# Substitutions in a minibinder against an Ekhidna AhpC/TSA family protein

Target, an AhpC/TSA family protein from Ekhidna (possibly a single domain): MMKKAIFTIFVLISLQLSAQNVEVVKFSDLQKKMLYTEAPLTVFNFWATWCGPCIKELPHFDNLESNNNNVKVYLVSIDFQNELERVQKFVSKKSLQSDVLFLDEKDPDDYMGKVSQEWSGAIPATLFVTDLGKTYFHEKAFTKEELEKTVKKYLN

Starting binder, an 89-residue minibinder: EVEGIEPEIEKPNENGSPLLFLSNKEYGYYVVYDLKEGDALLARDPDKVGNRKEVKKLQRKFMKKARKAKNPEEVLKAFKEFLKELEKV

Backbone model:
């Protein structure tokens, strides 16, 4: 009786902990993740739920961590501030495994420039940060092969 | 007169604003404009138009105009001008 009840409670708790959560961040929180990296390579992929080219490449980024212990991935939604529920629904429906951040900022011109001076305002876009603090910015979509090659390059 | 712009309005969802989508499939550009808050975002398909310096300059110019727009007609006008300039690059 007691062992079966404990098992049932543990299973229910485990199911709740497996639910995907979207972390709401200000740019200052995102900037801390860029400065205080804990992996040899940290990848910030900027996307939105309405961005077809972003969605097409998203699985390539979402699979990086499971295929490479040296890579940390953040999937950073830039959907409008009032669209958090749309992002949460998308993340759940797609069963995204990487950490998803929802960037709660009004002024894309300001934060985009702080991410990279090379950012001309379009998504998809990706920032790569090494553990030595070097950054590499790409305003493009990646094929699976291009992404794998780029990650290998920046890990060396 | 710029051809190939497909406007679409999504109805208000539970907590979101009504959104205007402006797309041009030929050049692979997609604009979303928040009809309530007046904010704009841009997506692109890089397989259609490359990442040349002139293209990025035009993208910045467009986004600056789109985010200063006071109504959806100004966003549409800015997008038409952008596509027209892009055609020449």
């Amino acid at each position: 009786m007691m062992k079966k009840a404990i098992f049932t409670i543990f299973v229910l708790i485990s199911l709740q902990l497996s639910a995907q959560n979207v972390e709401v961040v200000k740019f200052s929180d995102l900037q801390k993740k860029m400065l205080y990296t804990e992996a040899p390579l940290t990848v910030f992929n900027f996307w939105a739920t309405w961005c077809g080219p972003c969605i097409k490449e998203l699985p390539h980024f979402d699979n990086l961590e499971s295929n490479n212990n040296n890579v940390k991935v953040y999937l950073v939604s830039i959907d409008f501030q009032n669209e958090l529920e749309r992002v949460q629904k998308f993340v759940s429906k797609k069963s995204l495994q990487s950490d998803v951040l929802f960037l709660d900022e009004k002024d894309p011109d300001d934060y985009m420039g702080k991410v990279s001076q090379e950012w001309s305002g379009a998504i998809p876009a990706t920032l790569f940060v090494t553990d030595l603090g070097k950054t590499y910015f790409h305003e493009k979509a990646f094929t699976k092969e291009e992404l794998e090659k780029t990650v290998k390059k920046y890990l060396n | 007169e710029v051809e190939g712009i497909e406007p679409e309005i999504e109805k208000p969802n539970e907590n979101g604003s009504p959104l205007l989508f402006l797309s041009n499939k030929e050049y692979g550009y997609y604009v979303v404009y928040d009809l309530k808050e007046g904010d704009a975002l841009l997506a692109r398909d890089p397989d259609k138009v490359g990442n040349r310096k002139e293209v990025k300059k035009l993208q910045r110019k467009f986004m600056k105009k789109a985010r200063k727009a006071k109504n959806p007609e100004e966003v549409l006008k800015a997008f038409k001008e952008f596509l027209k300039e892009l055609e020449k690059v």

Every structure and effect reported here rests on computational prediction, not measurement.

## The binder's sheet and the target's aromatic residues

Relative to the running best, initially the starting binder, Gly16Phe + Ala43Leu + Asp45Glu made the predicted interaction much weaker. The design could not be placed reliably on the target. Ala43, on the binder's fourth strand, had nestled against the target's Trp50, Cys51 and Ile123, whereas Gly16 and Asp45 had made only glancing contact. Leucine may have been too large for that site, although it was not tested alone.

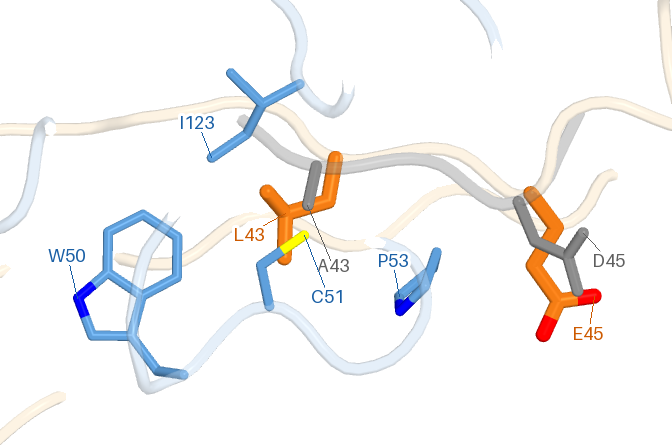
Ala43Leu and Asp45Glu near the target's Trp50, Cys51, Pro53 and Ile123, with old side chains gray, new ones orange and target residues blue. Dashes in these pictures mark polar contacts in a single prediction; the text counts only contacts that most of the models share.

The Val32Glu + Arg60Asn variant of the starting binder lost much of its predicted affinity. Val32, on the third strand, had rested against the target's Trp50 and Phe80. Glutamate kept those contacts and hydrogen-bonded to Trp50, but brought a negative charge into an aromatic patch near the target's Glu83. On the binder's helix, Asn60 lost the arginine's hydrogen bonds to the target backbone at Gln117 and Glu118 and only grazed Ser120. Either change could have been costly.

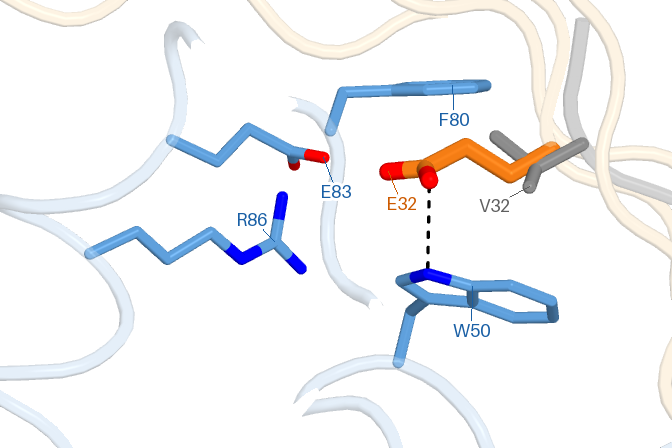
Val32Glu with the target's Trp50, Phe80, Glu83 and Arg86.

When Phe21Val + Asn51Tyr + Arg67Met was introduced, computed affinity fell sharply, and no dependable binding mode emerged. Phe21 had lain against the target's Trp50, Asn51 had hydrogen-bonded to the backbone of its Glu139, and Arg67 had contacted its Pro108 while forming a salt bridge with Asp109. Valine offers less surface than phenylalanine and methionine cannot form a salt bridge, so several losses may have combined.

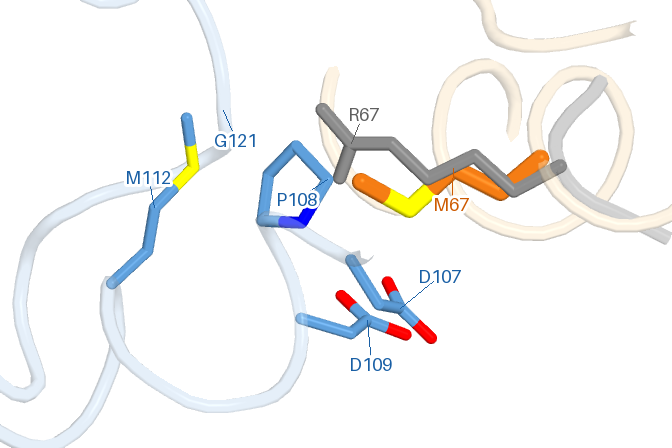
Arg67Met with the target's Asp107, Pro108, Asp109, Met112 and Gly121.

Owing to Glu10Tyr + Asn15Asp + Asp34Ser, the modelled complex weakened. On the binder's first strand, Tyr10 replaced a salt bridge to the target's Arg86 with a hydrogen bond and side-chain packing. Asp15 lost the asparagine's faint contacts, while Ser34 still touched the target's Phe80. The binder's Asp39 also shifted from Phe80 to the target's Pro108. Losing the charge pair may have contributed.

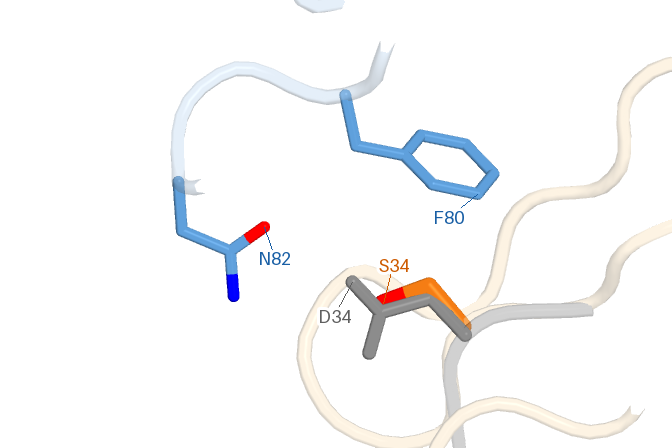
Asp34Ser beside the target's Phe80 and Asn82.

As for Glu37Asp + Asp45Met, predicted binding got worse despite new contacts. Asp37 gained a hydrogen bond to the target's Asn82, Met45 settled against its Pro53, and the binder's Tyr30 engaged its Trp50 and Gly52. However, the binder's Ala43 lost contact with the target's Trp50, Cys51 and Ile123. The gains at the edge seem to have come at the expense of the central fit.

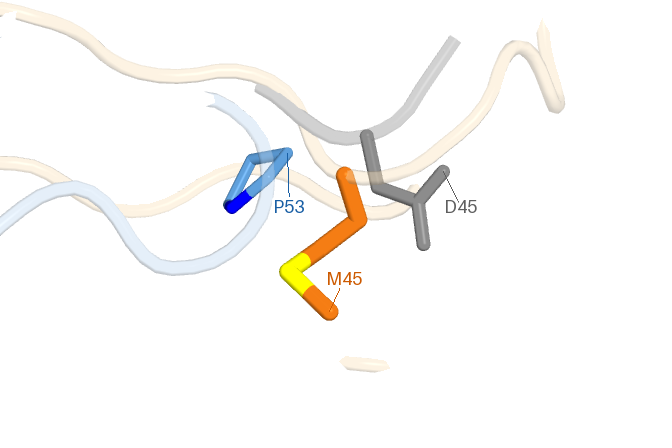
Asp45Met beside the target's Pro53.

## The fourth strand, helix and flanking loops

With Leu42Lys + Asp45Leu + Arg60Met, the binder was predicted to hold the target far less firmly, and its position became uncertain. Leu42 had lain against the target's Ala122 and made a main-chain hydrogen bond with Ile123. Lysine could in principle keep that bond, but its charge probably suited the nonpolar contact poorly. The design also removed the hydrogen-bonding group of Arg60 and placed a branched residue at position 45.

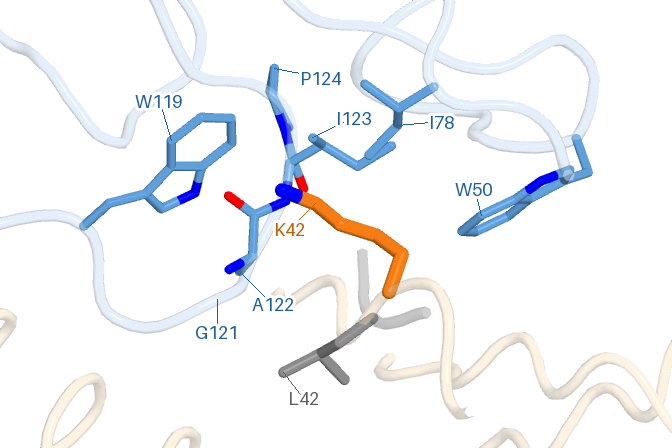
Leu42Lys, with the variant laid onto the earlier design's pose, near the target's Trp50, Ile78 and Trp119 to Pro124.

Compared with the running best, still the starting binder, Ser17Pro + Asp47Glu made the computed interaction much weaker. Ser17, in a binder loop, had hydrogen-bonded to the target's Asn82, whereas proline merely leaned against it. Position 47 had no stable target contact in either form. The lost bond or a stiffened loop is the likelier cause, though an indirect effect of Glu47 was not excluded.

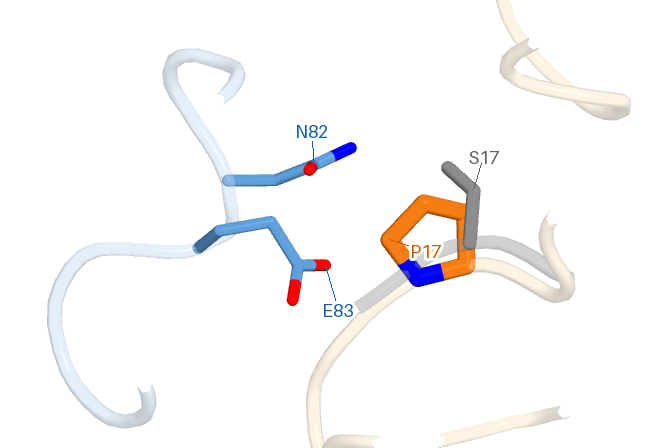
Ser17Pro beside the target's Asn82 and Glu83.

The Asn15Leu + Arg60Thr variant showed a large loss of predicted affinity. Position 15 stayed at the fringe of the interface. Threonine, like asparagine earlier, made neither of Arg60's hydrogen bonds to the target's Gln117 and Glu118 and scarcely reached Ser120. The binder's Leu41 also parted from the target's Pro108. Position 60 appeared to need a long side chain to span the gap from the helix.

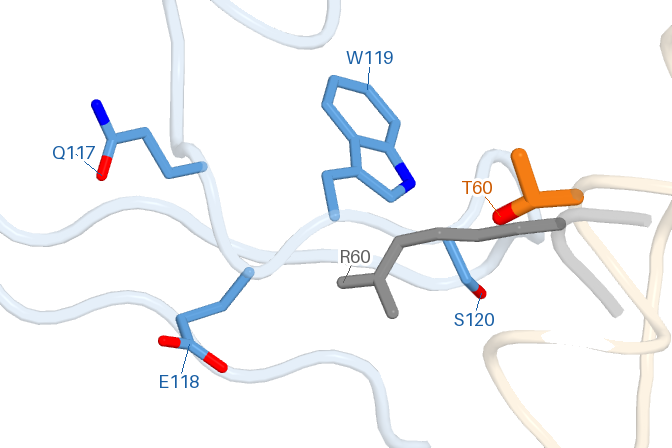
Arg60Thr with the target's Gln117, Glu118, Trp119 and Ser120.

When Glu10Asn + Lys56Phe + Arg60Ala was put into the binder, modelled affinity fell. Asn10 lost the salt bridge to the target's Arg86, Ala60 made no lasting target contact, and Phe56 took over the lysine's contact with the target's Ser120. New contacts from the binder's Pro12 to Arg86 and its Arg44 to the target's Glu139 may have compensated in part, which could explain a milder decline than in the other designs lacking Arg60.

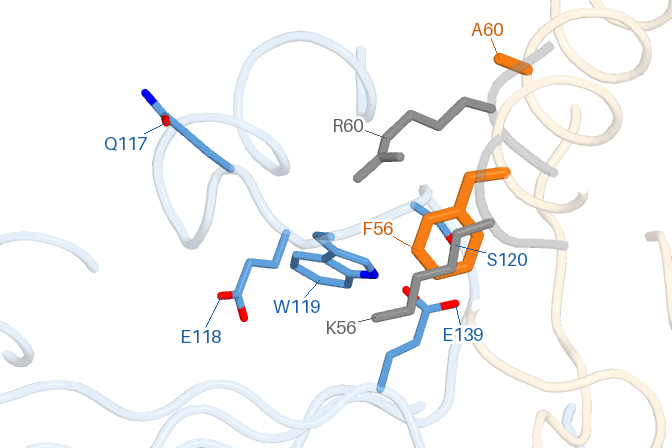
Lys56Phe and Arg60Ala with the target's Gln117 to Ser120 and Glu139.

Owing to Glu10Lys + Arg44Asp, the predicted complex weakened greatly and no longer had a well-defined arrangement. Both substitutions reversed a charge. Glu10 had paired with the target's Arg86, which would be expected to repel lysine. Arg44 had lain along the target's Ala122 and bonded to Ile123 through its backbone; aspartate would cover less surface and could be repelled by the target's nearby Glu139.

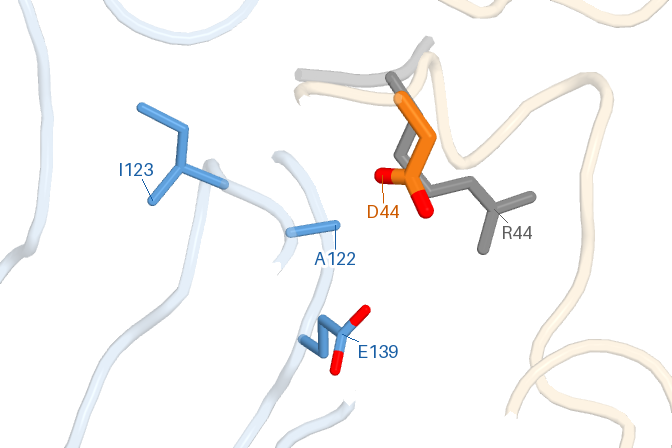
Arg44Asp with the target's Ala122, Ile123 and Glu139.

In the case of Phe21Ile + Asn51Asp + Arg67Lys, computed binding got much worse. Ile21 lost contact with the target's Trp50, and Asp51 exchanged a hydrogen bond to the backbone of the target's Glu139 for an unfavorable approach of two acidic groups. Lys67 gave up the target's Pro108 but formed salt bridges with its Asp107 and Asp109, so the other two substitutions were the more plausible causes.

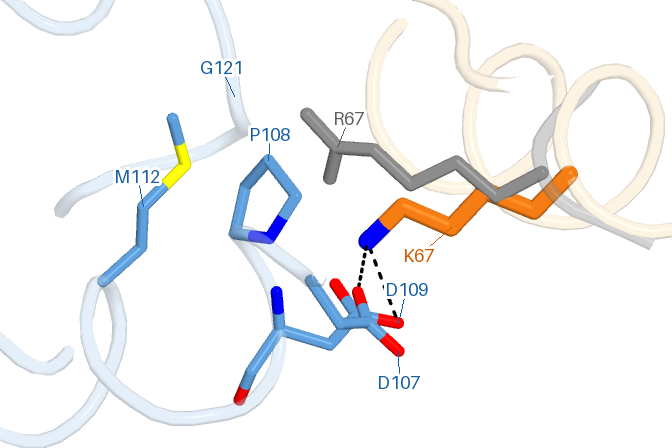
Arg67Lys with the target's Asp107, Pro108, Asp109, Met112 and Gly121.

With Leu42Glu + Met63Glu, the binder was expected to grip the target far less firmly, and no convincing complex was obtained. Leu42 had covered the target's Ala122, while Met63, on the helix, had brushed its Ser120 and Gly121. These small, uncharged target residues offer no counter-charge to glutamate. Together with the Leu42Lys design, this suggested that either charge was unwelcome at position 42, though neither was tested alone.

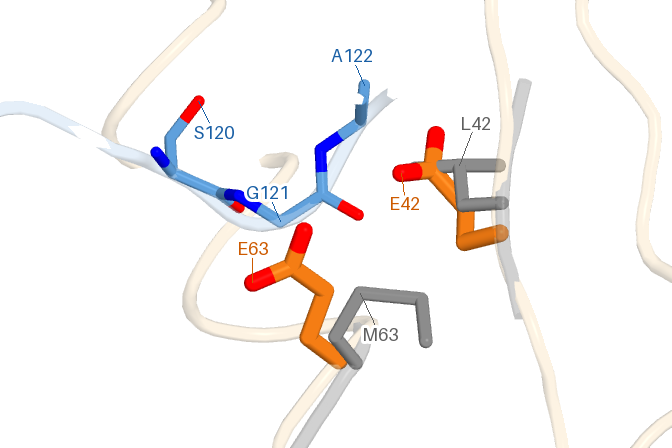
Leu42Glu and Met63Glu, with the variant laid onto the earlier design's pose, near the target's Ser120, Gly121 and Ala122.

## The rim of the interface and the adjoining strands

Relative to the running best, Asp39Asn + Gln59His made the predicted interaction stronger. Asn39, on the fourth strand, kept its contact with the target's Phe80 and added a hydrogen bond to the backbone of Lys106, plausibly because an amide can donate where a carboxylate cannot. On the helix, His59 preserved the hydrogen bond to the target's Ser120 and also packed against it. The binder's Arg44 gained a bond to the target's Glu139 backbone, and its Arg67 a salt bridge to Asp107. Both substitutions were carried forward in the new running best.

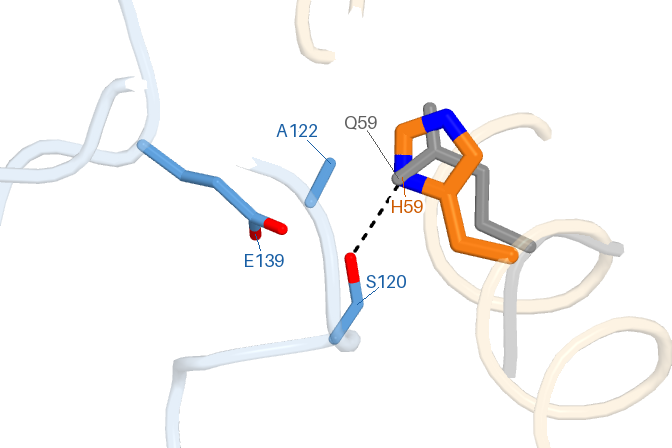
Gln59His with the target's Ser120, Ala122 and Glu139.

The Leu42Phe + Ala43Ile + Arg44Ser variant of that design lost much of its computed affinity. The main-chain hydrogen bonds to the target's Ile123 survived, and Phe42 still covered Ala122. However, Ile43 touched the target's Pro53 instead of Ile123, and Ser44 lost the arginine's contacts with Ala122 and Glu139. The binder's Pro46 and Asn51 also disengaged. Backbone pairing was apparently insufficient without well-fitting side chains.

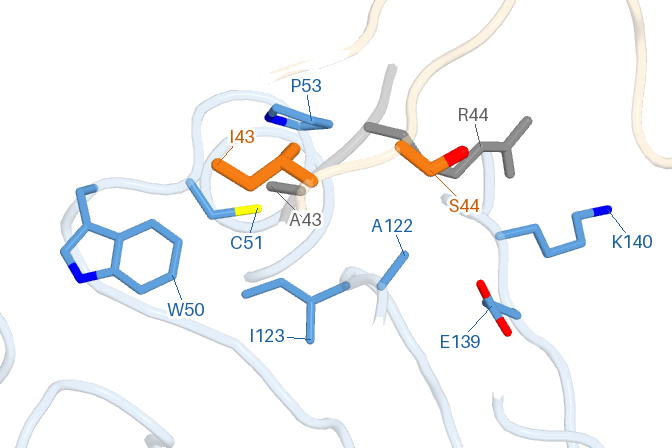
Ala43Ile and Arg44Ser with the target's Trp50, Cys51, Pro53, Ala122, Ile123, Glu139 and Lys140.

When Glu10Arg + Asp45Met + Lys56Val was introduced, predicted affinity dropped steeply. Arg10 lost the salt bridge to the target's Arg86, while Val56 maintained contact with its Ser120. Met45 again lay against the target's Pro53, and the binder's Ala43 again withdrew from the target's Cys51 and Ile123. This recurrence suggested that methionine at position 45 displaced the strand.

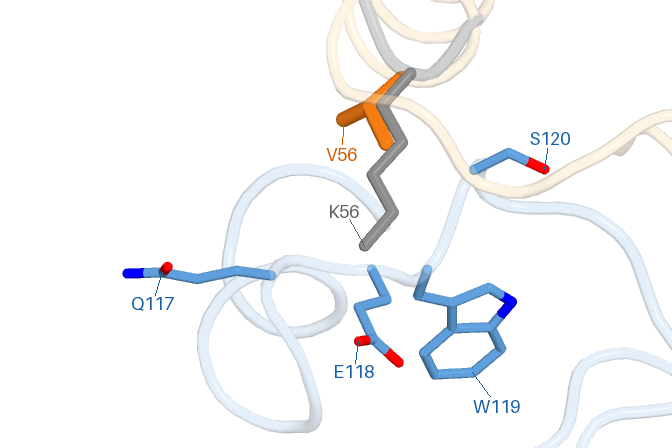
Lys56Val, with the old binder laid onto the new pose, near the target's Gln117 to Ser120.

Owing to Asn13Ser + Asp34Asn + Pro46Tyr, the modelled complex strengthened. Pro46, in the loop after the fourth strand, had touched only the target's Ala141. Tyrosine spread across Pro124, Glu139, Lys140 and Ala141, and hydrogen-bonded to the Pro124 backbone. Ser13 gained a hydrogen bond to the target's Glu83, and Asn34 stayed against its Phe80. Some contacts lapsed, including the bond from the binder's Arg60 to the target's Gln117. Tyr46 offered the most evident explanation, but its effect was not isolated. All three substitutions entered the running best.

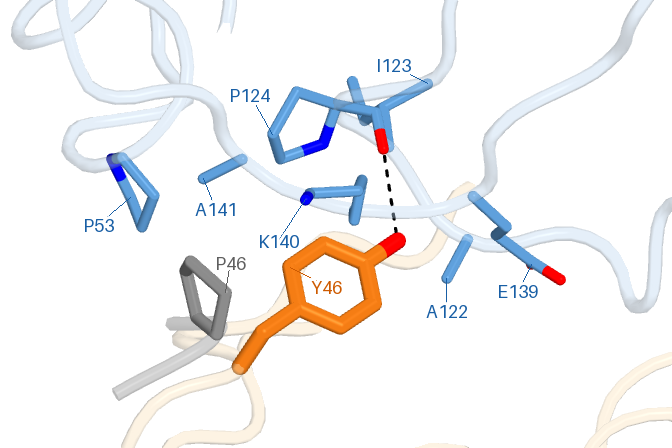
Pro46Tyr with the target's Pro53, Ala122 to Pro124 and Glu139 to Ala141.

For Phe21Trp + Asn34Asp, predicted binding got much worse. Trp21 made only marginal contact with the target's Trp50, against which phenylalanine had sat well, and the binder's Arg67 left the target's Pro108. Asp34 restored the starting residue and still touched the target's Phe80. The larger ring may have fitted poorly, although the returning negative charge could also have mattered.

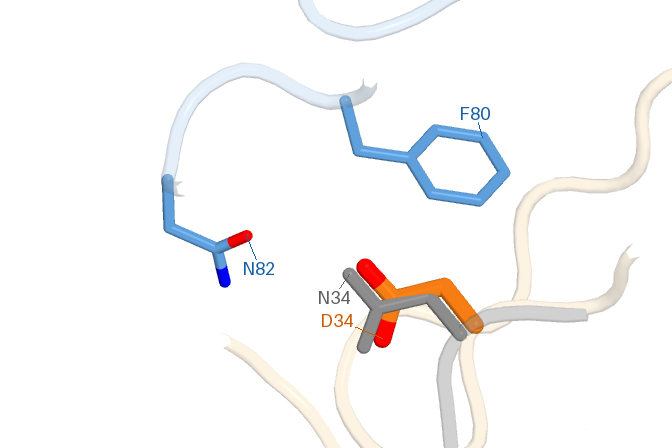
Asn34Asp beside the target's Phe80 and Asn82.

With Pro12Leu + Tyr30Glu + Arg67Lys, the binder was predicted to hold the target about as firmly as the running best. Leu12 contacted the target's Glu83 as well as Arg86. Glu30 met the target's Trp50, which tyrosine had by then only grazed, and hydrogen-bonded to the Gly52 backbone. Lys67 lost the target's Pro108 but paired with both Asp107 and Asp109, while the binder's Asn51 lost its bond to the target's Glu139. Gains and losses may have balanced, and the substitutions were not retained.

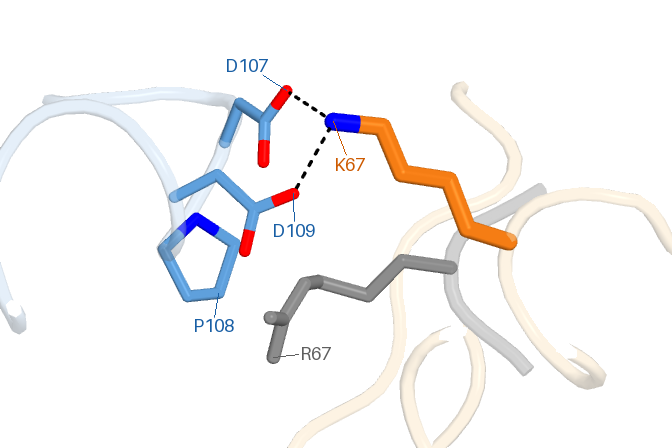
Arg67Lys with the target's Asp107, Pro108 and Asp109.

## The interface as a whole

The best design overall carried Asn13Ser + Asp34Asn + Asp39Asn + Pro46Tyr + Gln59His. It was predicted to bind far better than the starting binder, and its interface was modelled with confidence.

Final binder: EVEGIEPEIEKPSENGSPLLFLSNKEYGYYVVYNLKEGNALLARDYDKVGNRKEVKKLHRKFMKKARKAKNPEEVLKAFKEFLKELEKV

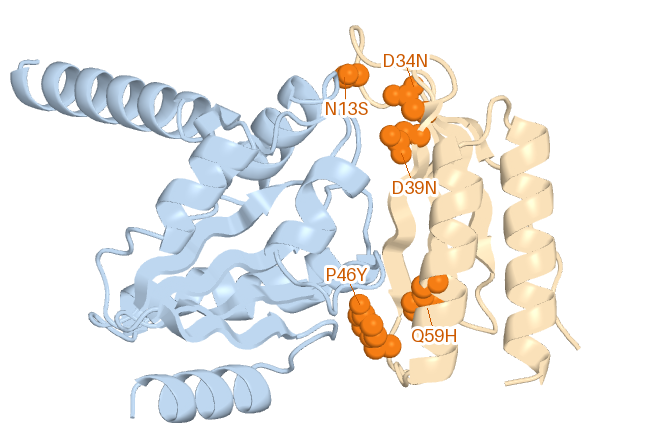
The whole final complex, with the target pale blue, the binder pale orange and side chains that differ from the start as orange spheres.

Because substitutions were always combined, preferences at individual positions remain inferences. The predictions favored a binder strand paired with the target's backbone at Ile123, carrying nonpolar Leu42, small Ala43 and long Arg44. Beside it, the binder's Leu19, Phe21, Val32 and Leu41 covered the target's Trp50 and Phe80 with hydrophobic side chains.

Around this core, the predictions favored neutral amides at binder positions 34, 39 and 51, serines at 13 and 17 for the target's Glu83 and Asn82, and tyrosine at 46 to reach from the target's Pro124 to Ala141. On the helix, they favored His59 and Arg60 against the target's Ser120, and a positive residue at 67, arginine or apparently lysine, facing the target's Asp109.

The predictions disfavored designs with charge at binder positions 32 or 42, extra bulk at 43 or 45, an acid at 44 or 51, or proline at 17. Every design that replaced Phe21, Arg60 or Glu10 also had weaker predicted binding, although the Glu10 salt bridge was not among the final design's contacts.